# Shaping a minibinder against the Pseudomonas Clp protease subunit

The target is the proteolytic subunit of the ATP-dependent Clp protease from Pseudomonas: MADHQLRLEKYVDFDNVNPIIGVLNNAVHGDQIEILIVANRGGAVDAAFDLVDAIRQTKASVKLRFSRYIISAAAYIWCWFFVRPESHVEAELPHKPGVVVYHRPRRILNDEHIVFLDELDPNHPYCALMKVIVDKFDELFDELLVVMGYSVANDQPIRFEDADFRHERYHMRTAYYANHDVTLPA

The starting design is a helical minibinder of 68 residues: MFDRFFEAFARSPEGGRLLREIVELPEDESEVAFDVLEEVVEERGDSEDFAEEVKRRLREKIRELRRR

Predicted complex (target, then binder):
């Protein structure tokens, strides 16, 4: 039986993710794996999906933690297990101040232009792929709201200033579906 | 138990805006900002001046870093 302490730092890409997947795939029952996501701005959504699948399928017990911040694809990994409990996976809240930033997937063209699904011509070749990715993020976000005890109905007052920074169901959902970042302290 | 004043701060409009600004800083500045946040939480987590101390130290450290 082996203990592994693995780190996913700065970004999510296949070079960073694949070694972790390798450890998860080679693990046996009784192995314990800790994965710490450190100050991670996200990146390749497909790499994040692969990591989630590997964590779900591993024979090891997994402790999934983050420190400082996790954004976008990095947030997706941790939030997946926070809202969808698996008997072998524990998604822990950080012991020091932490920040989660969750937003709809977007495409960056030529390092200059950010493009969201709802800005594309419906016949654009990127739409089909982006829709699959966006649907997965939307579903997880809506489940996150349910797990936190909020409905999507507008039934709570909120101060209008700083709406993007409030943890109230109406404003969180409004921000997210307006392609804004949702910032969650943890 | 660091979380009583930090959680109240972080859920406030002022706190939420600050945390987002920290995350949006360049990587080296964001690192320093989280160092400050962690220090003040540890030292003054139950103090009424928590928010002001975080902002004061952050301004000092970021200005110092940018002058290099």
């Amino acid at each position: 039986m082996a203990d592994h302490q693995l780190r996913l730092e700065k970004y999510v890409d296949f070079d960073n993710v694949n070694p972790i997947i390798g450890v998860l795939n080679n693990a046996v029952h009784g192995d314990q794996i800790e994965i710490l996501i450190v100050a991670n701005r996200g990146g390749a959504v497909d790499a994040a999906f692969d990591l989630v699948d590997a964590i779900r399928q591993t024979k090891a017990s997994v402790k999934l933690r983050f420190s400082r911040y996790i954004i976008s694809a990095a947030a997706y990994i941790w939030c997946w297990f926070f809202v969808r409990p698996e008997s072998h996976v524990e998604a822990e809240l950080p012991h020091k101040p932490g920040v989660v930033v969750y937003h709809r997937p977007r495409r960056i063209l030529n390092d200059e232009h950010i493009v969201f699904l709802d800005e594309l011509d419906p016949n654009h070749p990127y739409c089909a792929l982006m829709k699959v990715i966006v649907d997965k993020f939307d579903e997880l976000f809506d489940e996150l709201l349910v797990v936190m005890g909020y409905s999507v109905a507008n039934d709570q007052p909120i101060r209008f200033e700083d709406a993007d920074f409030r943890h109230e169901r109406y404003h969180m959902r409004t921000a997210y579906y307006a392609n804004h970042d949702v910032t969650l302290p943890a | 138990m660091f979380d009583r004043f930090f959680e109240a701060f972080a859920r406030s409009p002022e706190g939420g805006r600050l945390l987002r600004e920290i995350v949006e800083l360049p990587e080296d500045e964001s690192e320093v900002a989280f160092d400050v946040l962690e220090e003040v939480v540890e030292e003054r987590g139950d103090s009424e001046d928590f928010a002001e101390e975080v902002k004061r130290r952050l301004r000092e450290k970021i200005r110092e870093l940018r002058r290099r």

The target site centres on strand residues Y69, I71 and V99, a largely nonpolar surface met by binder V23 in helix 2 and F34 in helix 3. Nearby, target P97 sits among binder F2, F6, L37 and V41. Basic target residues border these patches: R68 pairs with binder D35 and E38, K10 pairs with binder E27, and R41 shares backbone hydrogen bonds with binder V23 and L25.

All structures and effects here are computed predictions rather than measurements. Each round is compared with the baseline, the best design so far.

## Round 1: F6Y/A8S/E31D

F6Y/A8S/E31D probably improves binding, according to the prediction. Binder D31 keeps the backbone hydrogen bond to target R68 and adds a salt bridge, perhaps because the shorter side chain positions its carboxylate better. Binder Y6 rests against target P97 as phenylalanine does, and position 8 has no lasting contact either way. The salt bridge is a plausible cause, though no change is tested alone. All three enter the baseline.

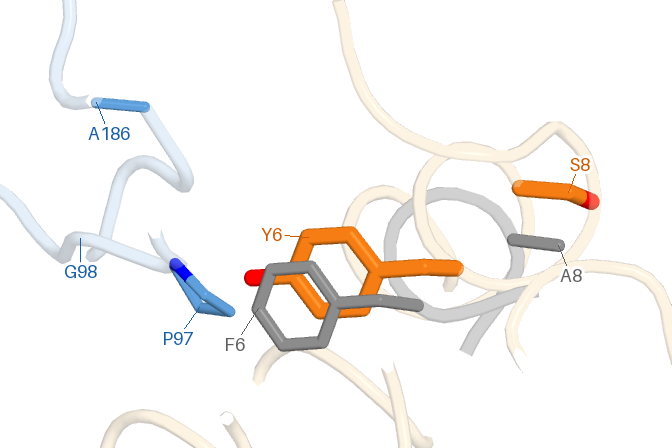
Binder F6Y and A8S with target P97, G98 and A186; old side chains are gray, new ones orange and target residues blue. The close-ups each come from a single predicted structure, whose polar contacts are dashed; the text follows the consensus of the predictions, so the two can differ.

## Round 2: L19F/V23Q/D31N

Following L19F/V23Q/D31N, the complex is predicted to be far less stable, and the binder cannot be placed reliably. In the baseline, binder L19 and V23 both touch target V99, with V23 also reaching Y69 and I71. A polar glutamine and a larger ring may fit this nonpolar surface poorly, while binder N31 lacks the charge to pair with target R68. The baseline stands.

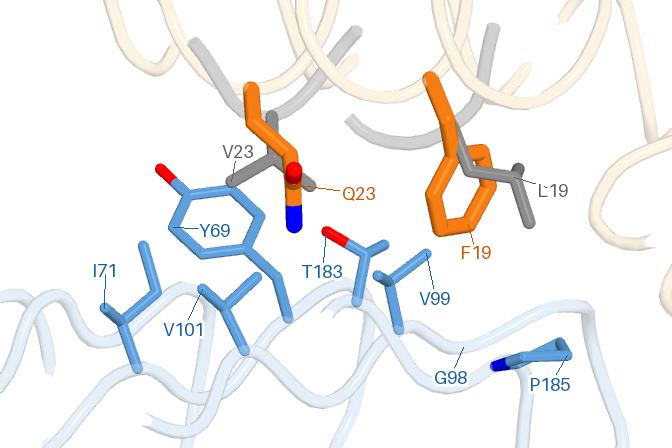
Binder V23Q and L19F, overlaid on the baseline pose, with target Y69, I71, V99 and P185.

## Round 3: V23I/V41N

Predicted binding after V23I/V41N is worse than that of the baseline. Binder I23 retains target R41, Y69 and V99 as partners but loses I71, despite its extra carbon. Binder N41 still meets target P97, now offering an amide to a nonpolar ring. Binder F2 also moves from target H95, K96 and P97 to L93, M148 and P185. Either change could be responsible, and neither is kept.

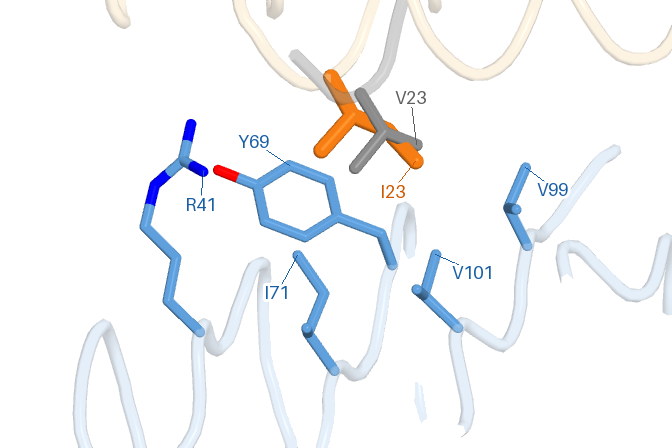
Binder V23I with target R41, Y69, I71 and V99.

## Round 4: D31M/V54A

D31M/V54A reads as a gain for predicted binding. Binder M31 gives up the salt bridge to target R68, keeps the backbone hydrogen bond, and lies against target A39, R68 and Y69. A flexible nonpolar chain may suit the aromatic ring and arginine stem there. Binder position 54, in helix 4, has no regular target contact, although an effect through the fold is possible. Both changes join the baseline.

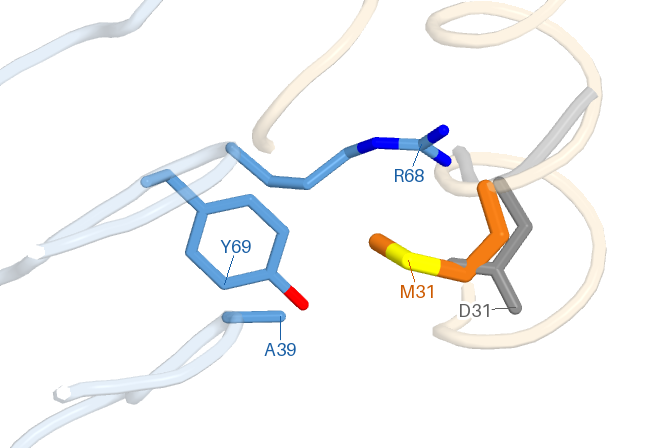
Binder D31M with target A39, R68 and Y69.

## Round 5: S12G/S30N

Taken as a pair, S12G/S30N appears to strongly disfavor binding in the model. Binder S30 only grazes target Y69, whereas N30 packs against it and forms a hydrogen bond. However, the binder shifts, its M31 loses target Y69, and its loop residue 12 loses a faint contact with target H167. Glycine may loosen the loop, or asparagine may displace its neighbour. Both are discarded.

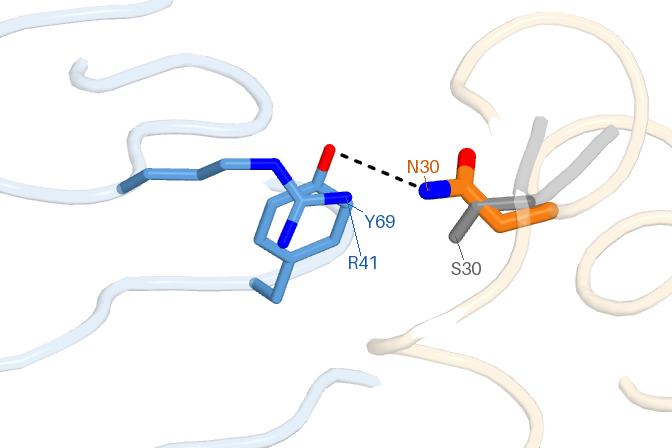
Binder S30N with target R41 and Y69.

## Round 6: F2W/L25M/L37E

F2W/L25M/L37E is expected to impair binding severely, and no dependable arrangement emerges. In the baseline, binder F2 lies against target H95, K96, P97 and A186, and binder L37 also covers P97. Tryptophan may be too large here, and glutamate would be costly to bury against proline. Binder L25 meets target R41 through a backbone hydrogen bond, which says little about side-chain preference. The baseline is unchanged.

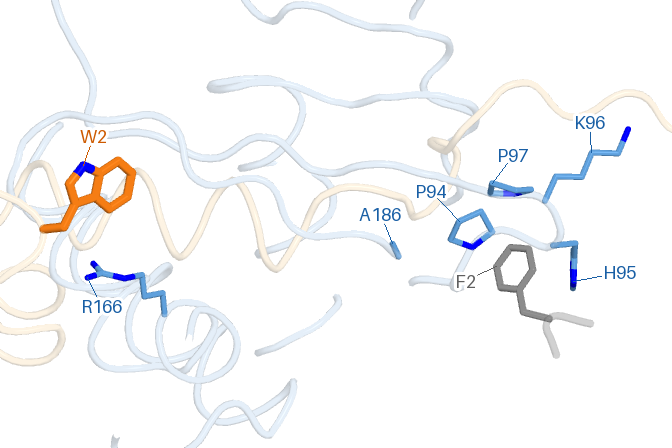
Binder F2W, overlaid on the baseline pose, with target H95, K96, P97 and A186.

## Round 7: Y6W/L25I

Following Y6W/L25I, the modelled complex is much less stable. Binder W6 leaves target P97 and only brushes P185, while binder I25 preserves the backbone hydrogen bond to target R41. The binder moves, breaking the salt bridge from its E27 to target K10. The bulky indole or the branched loop residue could drive this movement, and neither is carried forward.

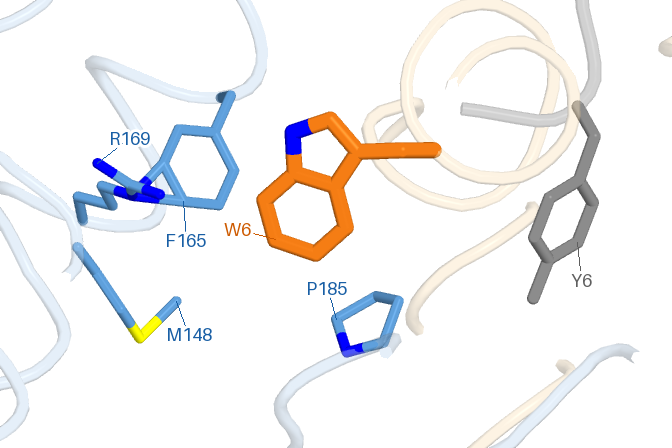
Binder Y6W, with the old binder overlaid on the new pose, and target M148, F165, R169 and P185.

## Round 8: Y6A/F34L/L37F

Computed binding after Y6A/F34L/L37F is far worse than that of the baseline, with the binder's position left uncertain. The changes remove the binder's Y6 ring from target P97 and its F34 ring from target R68, Y69 and V99, while enlarging L37, another partner of that proline. All the replacements are nonpolar, which suggests that shape matters as well as hydrophobicity. None is retained.

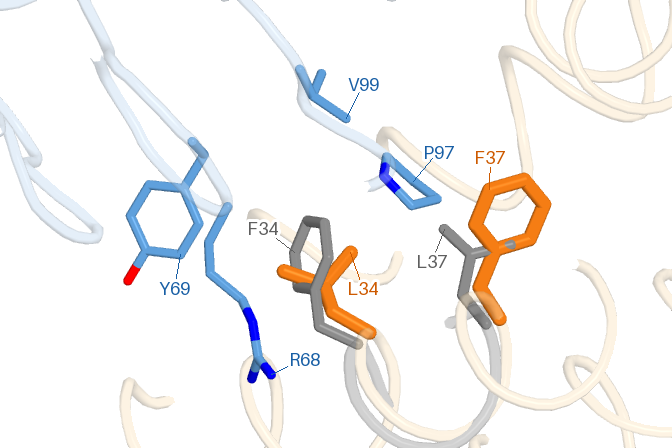
Binder F34L and L37F, overlaid on the baseline pose, with target R68, Y69, P97 and V99.

## Round 9: E27M/L37M

E27M/L37M amounts to a large loss for predicted binding. Without a trustworthy structure, only the old contacts offer clues. Methionine cannot reproduce the salt bridge between binder E27 and target K10, and it may cover target P97 less snugly than the branched binder L37. The baseline holds.

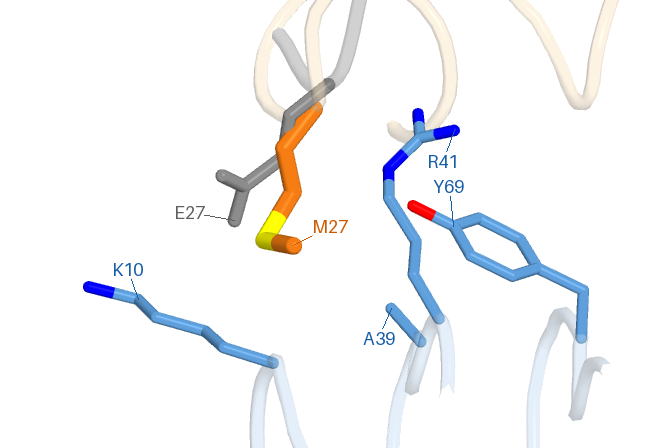
Binder E27M with target K10, A39, R41 and Y69.

## Round 10: R20H/M31A

Taken together, R20H/M31A appears to be binding-neutral in the model. Binder H20 keeps arginine's hydrogen bond to target T183 and trades packing against D181 for F165 and T183. Binder A31 loses methionine's packing but retains the backbone hydrogen bond to target R68, and binder R11 gains one to target H167. Gains may offset losses, or both changes may matter little. The baseline keeps R20 and M31.

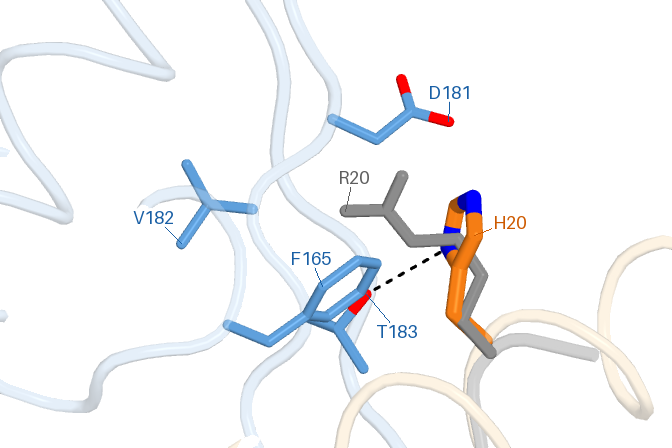
Binder R20H with target F165, D181 and T183.

## Round 11: Y6L/E27D

Y6L/E27D probably impairs binding greatly, by a prediction that settles on no clear placement. Binder position 6 loses the aromatic ring that meets target P97. Binder D27 keeps its negative charge but is a carbon shorter, and may fall short of target K10. The two effects cannot be separated, and both changes are dropped.

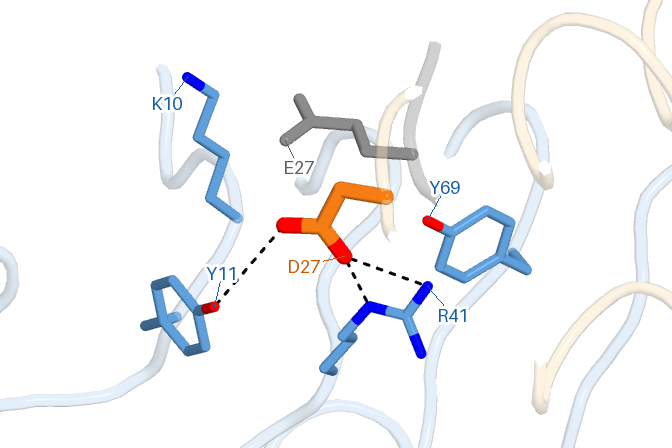
Binder E27D with target K10, Y11, R41 and Y69.

## Round 12: F2M/M31K/L37M

Following F2M/M31K/L37M, the complex is computed to be far less stable. Binder M2 still touches target H95, K96 and P97 but loses A186. Binder K31 retains only the backbone hydrogen bond to target R68, and brings a like charge near it. Target P97 keeps its contact with binder residue 37 while exchanging binder Y6 for F5. Lost packing and repulsion may both contribute, and the baseline stays.

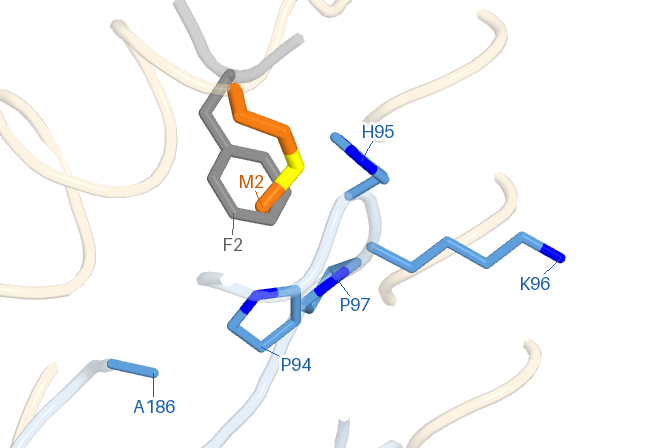
Binder F2M with target H95, K96, P97 and A186.

## Round 13: P13S/L19D/R20N

Predicted binding after P13S/L19D/R20N falls far below that of the baseline, and no credible complex results. Binder L19 normally covers target V99 and P185, nonpolar partners that offer aspartate little compensation for shedding water. Binder N20 may be too short to reach target T183 as arginine does. Binder P13 has no persistent contact in the baseline but may help start helix 2. The changes are set aside.

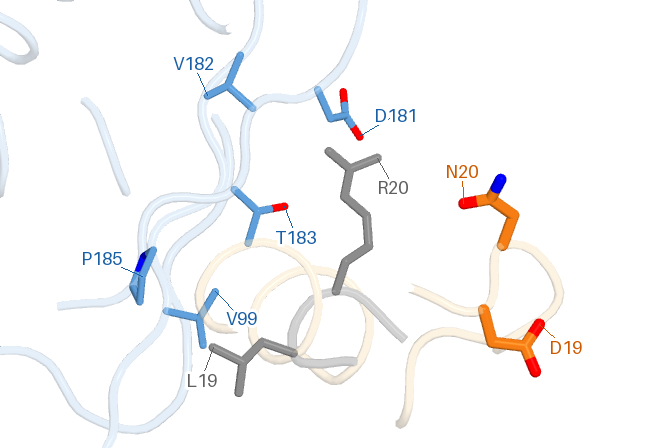
Binder R20N and L19D, overlaid on the baseline pose, with target V99, D181, T183 and P185.

## Round 14: P13G/F34I

P13G/F34I counts as a heavy loss for modelled binding, leaving the pose unresolved. Isoleucine lacks the broad face that binder F34 presents to target R68, Y69 and V99, and its branching near the backbone is less suited to a helix. Glycine at binder position 13 could also loosen helix 2. Neither enters the baseline.

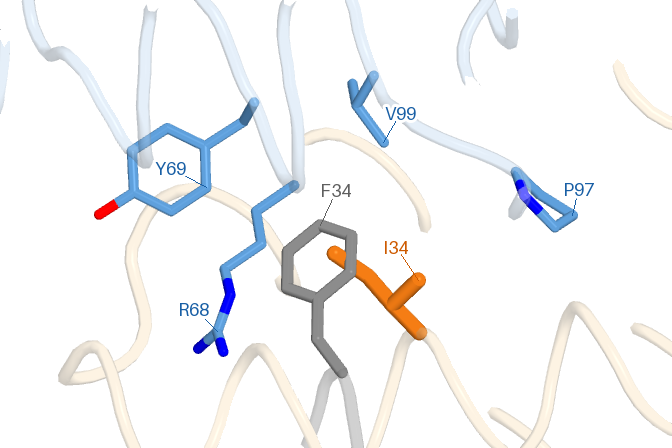
Binder F34I with target R68, Y69, P97 and V99.

## Round 15: S30T/M31E/D35E

As a set, S30T/M31E/D35E appears to sharply disfavor predicted binding. Binder T30 gains a hydrogen bond to target R41 and packing against Y69. Yet binder E31 only skims target R68 and Y69, and binder E35 loses aspartate's salt bridge to R68. The pose shifts, separating binder V23 from target Y69. Extra negative charge seems no substitute for geometry here, and the baseline remains.

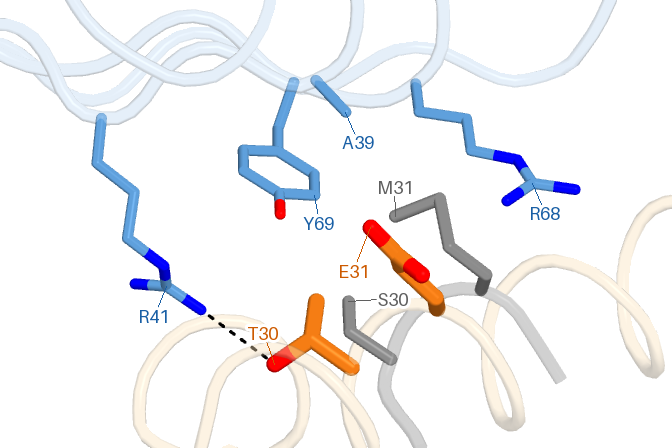
Binder M31E and S30T with target A39, R41, R68 and Y69.

## Round 16: R11K/P13W/F34W

R11K/P13W/F34W is predicted to impair binding. Binder W34 keeps phenylalanine's partners, adds target G98, and donates a hydrogen bond to the backbone of target P97. However, binder Y6, V23 and E38 lose target P97, V99 and K96 respectively, perhaps because the larger ring crowds them out. Binder K11 also loses arginine's contact with target Y150, and binder W13 finds no regular partner. The changes are not adopted.

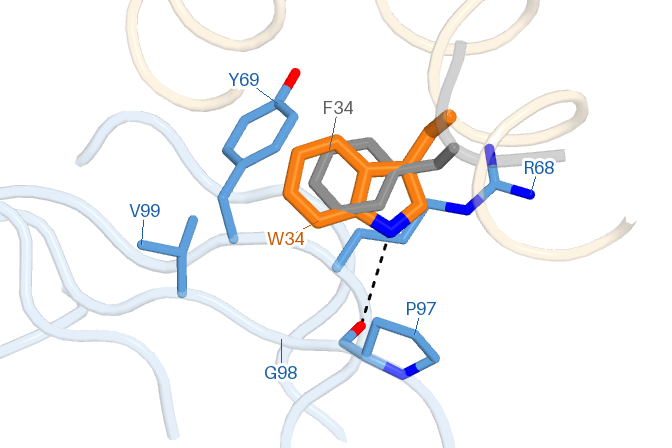
Binder F34W with target R68, Y69, P97, G98 and V99.

## The design with F6Y/A8S/E31M/V54A

The best design comes from round 4 and carries Y6 and S8 from round 1 along with M31 and A54. It is predicted to bind far better than the start, with a confidently modelled interface.

Its sequence is: MFDRFYESFARSPEGGRLLREIVELPEDESMVAFDVLEEVVEERGDSEDFAEEAKRRLREKIRELRRR

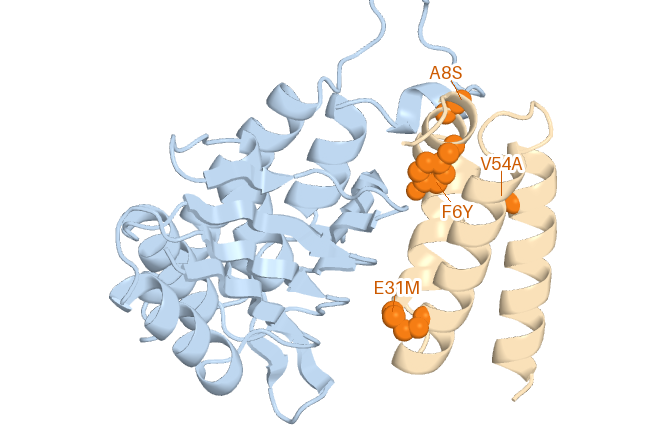
The whole final complex, with the target pale blue, the binder pale orange and side chains that differ from the start as orange spheres.

## What this target wants from a binder

The predictions favor closely fitted nonpolar side chains on two patches, although every round combines changes, so individual preferences are inferences. Over target Y69, I71 and V99, they favor leucine at binder position 19, a compact valine at 23 and phenylalanine at 34. Around target P97, they favor single aromatic rings at binder positions 2 and 6, supported by aliphatic L37 and V41.

At the rim, the favored binder pairs E27 with target K10, and D35 and E38 with target R68. It keeps backbone hydrogen bonds from its positions 23 and 25 to target R41 and from 31 to target R68. Methionine at binder position 31 adds packing, though alanine does about as well when accompanied by H20. At binder position 20, both arginine and histidine supply a hydrogen bond to target T183.

The predictions disfavor designs that put polar or charged groups on the nonpolar patches, remove or enlarge the aromatic rings, or alter the length of the salt-bridging acids at binder positions 27 and 35. They also caution against adding contacts at binder positions 30 or 34 at the expense of neighbouring ones.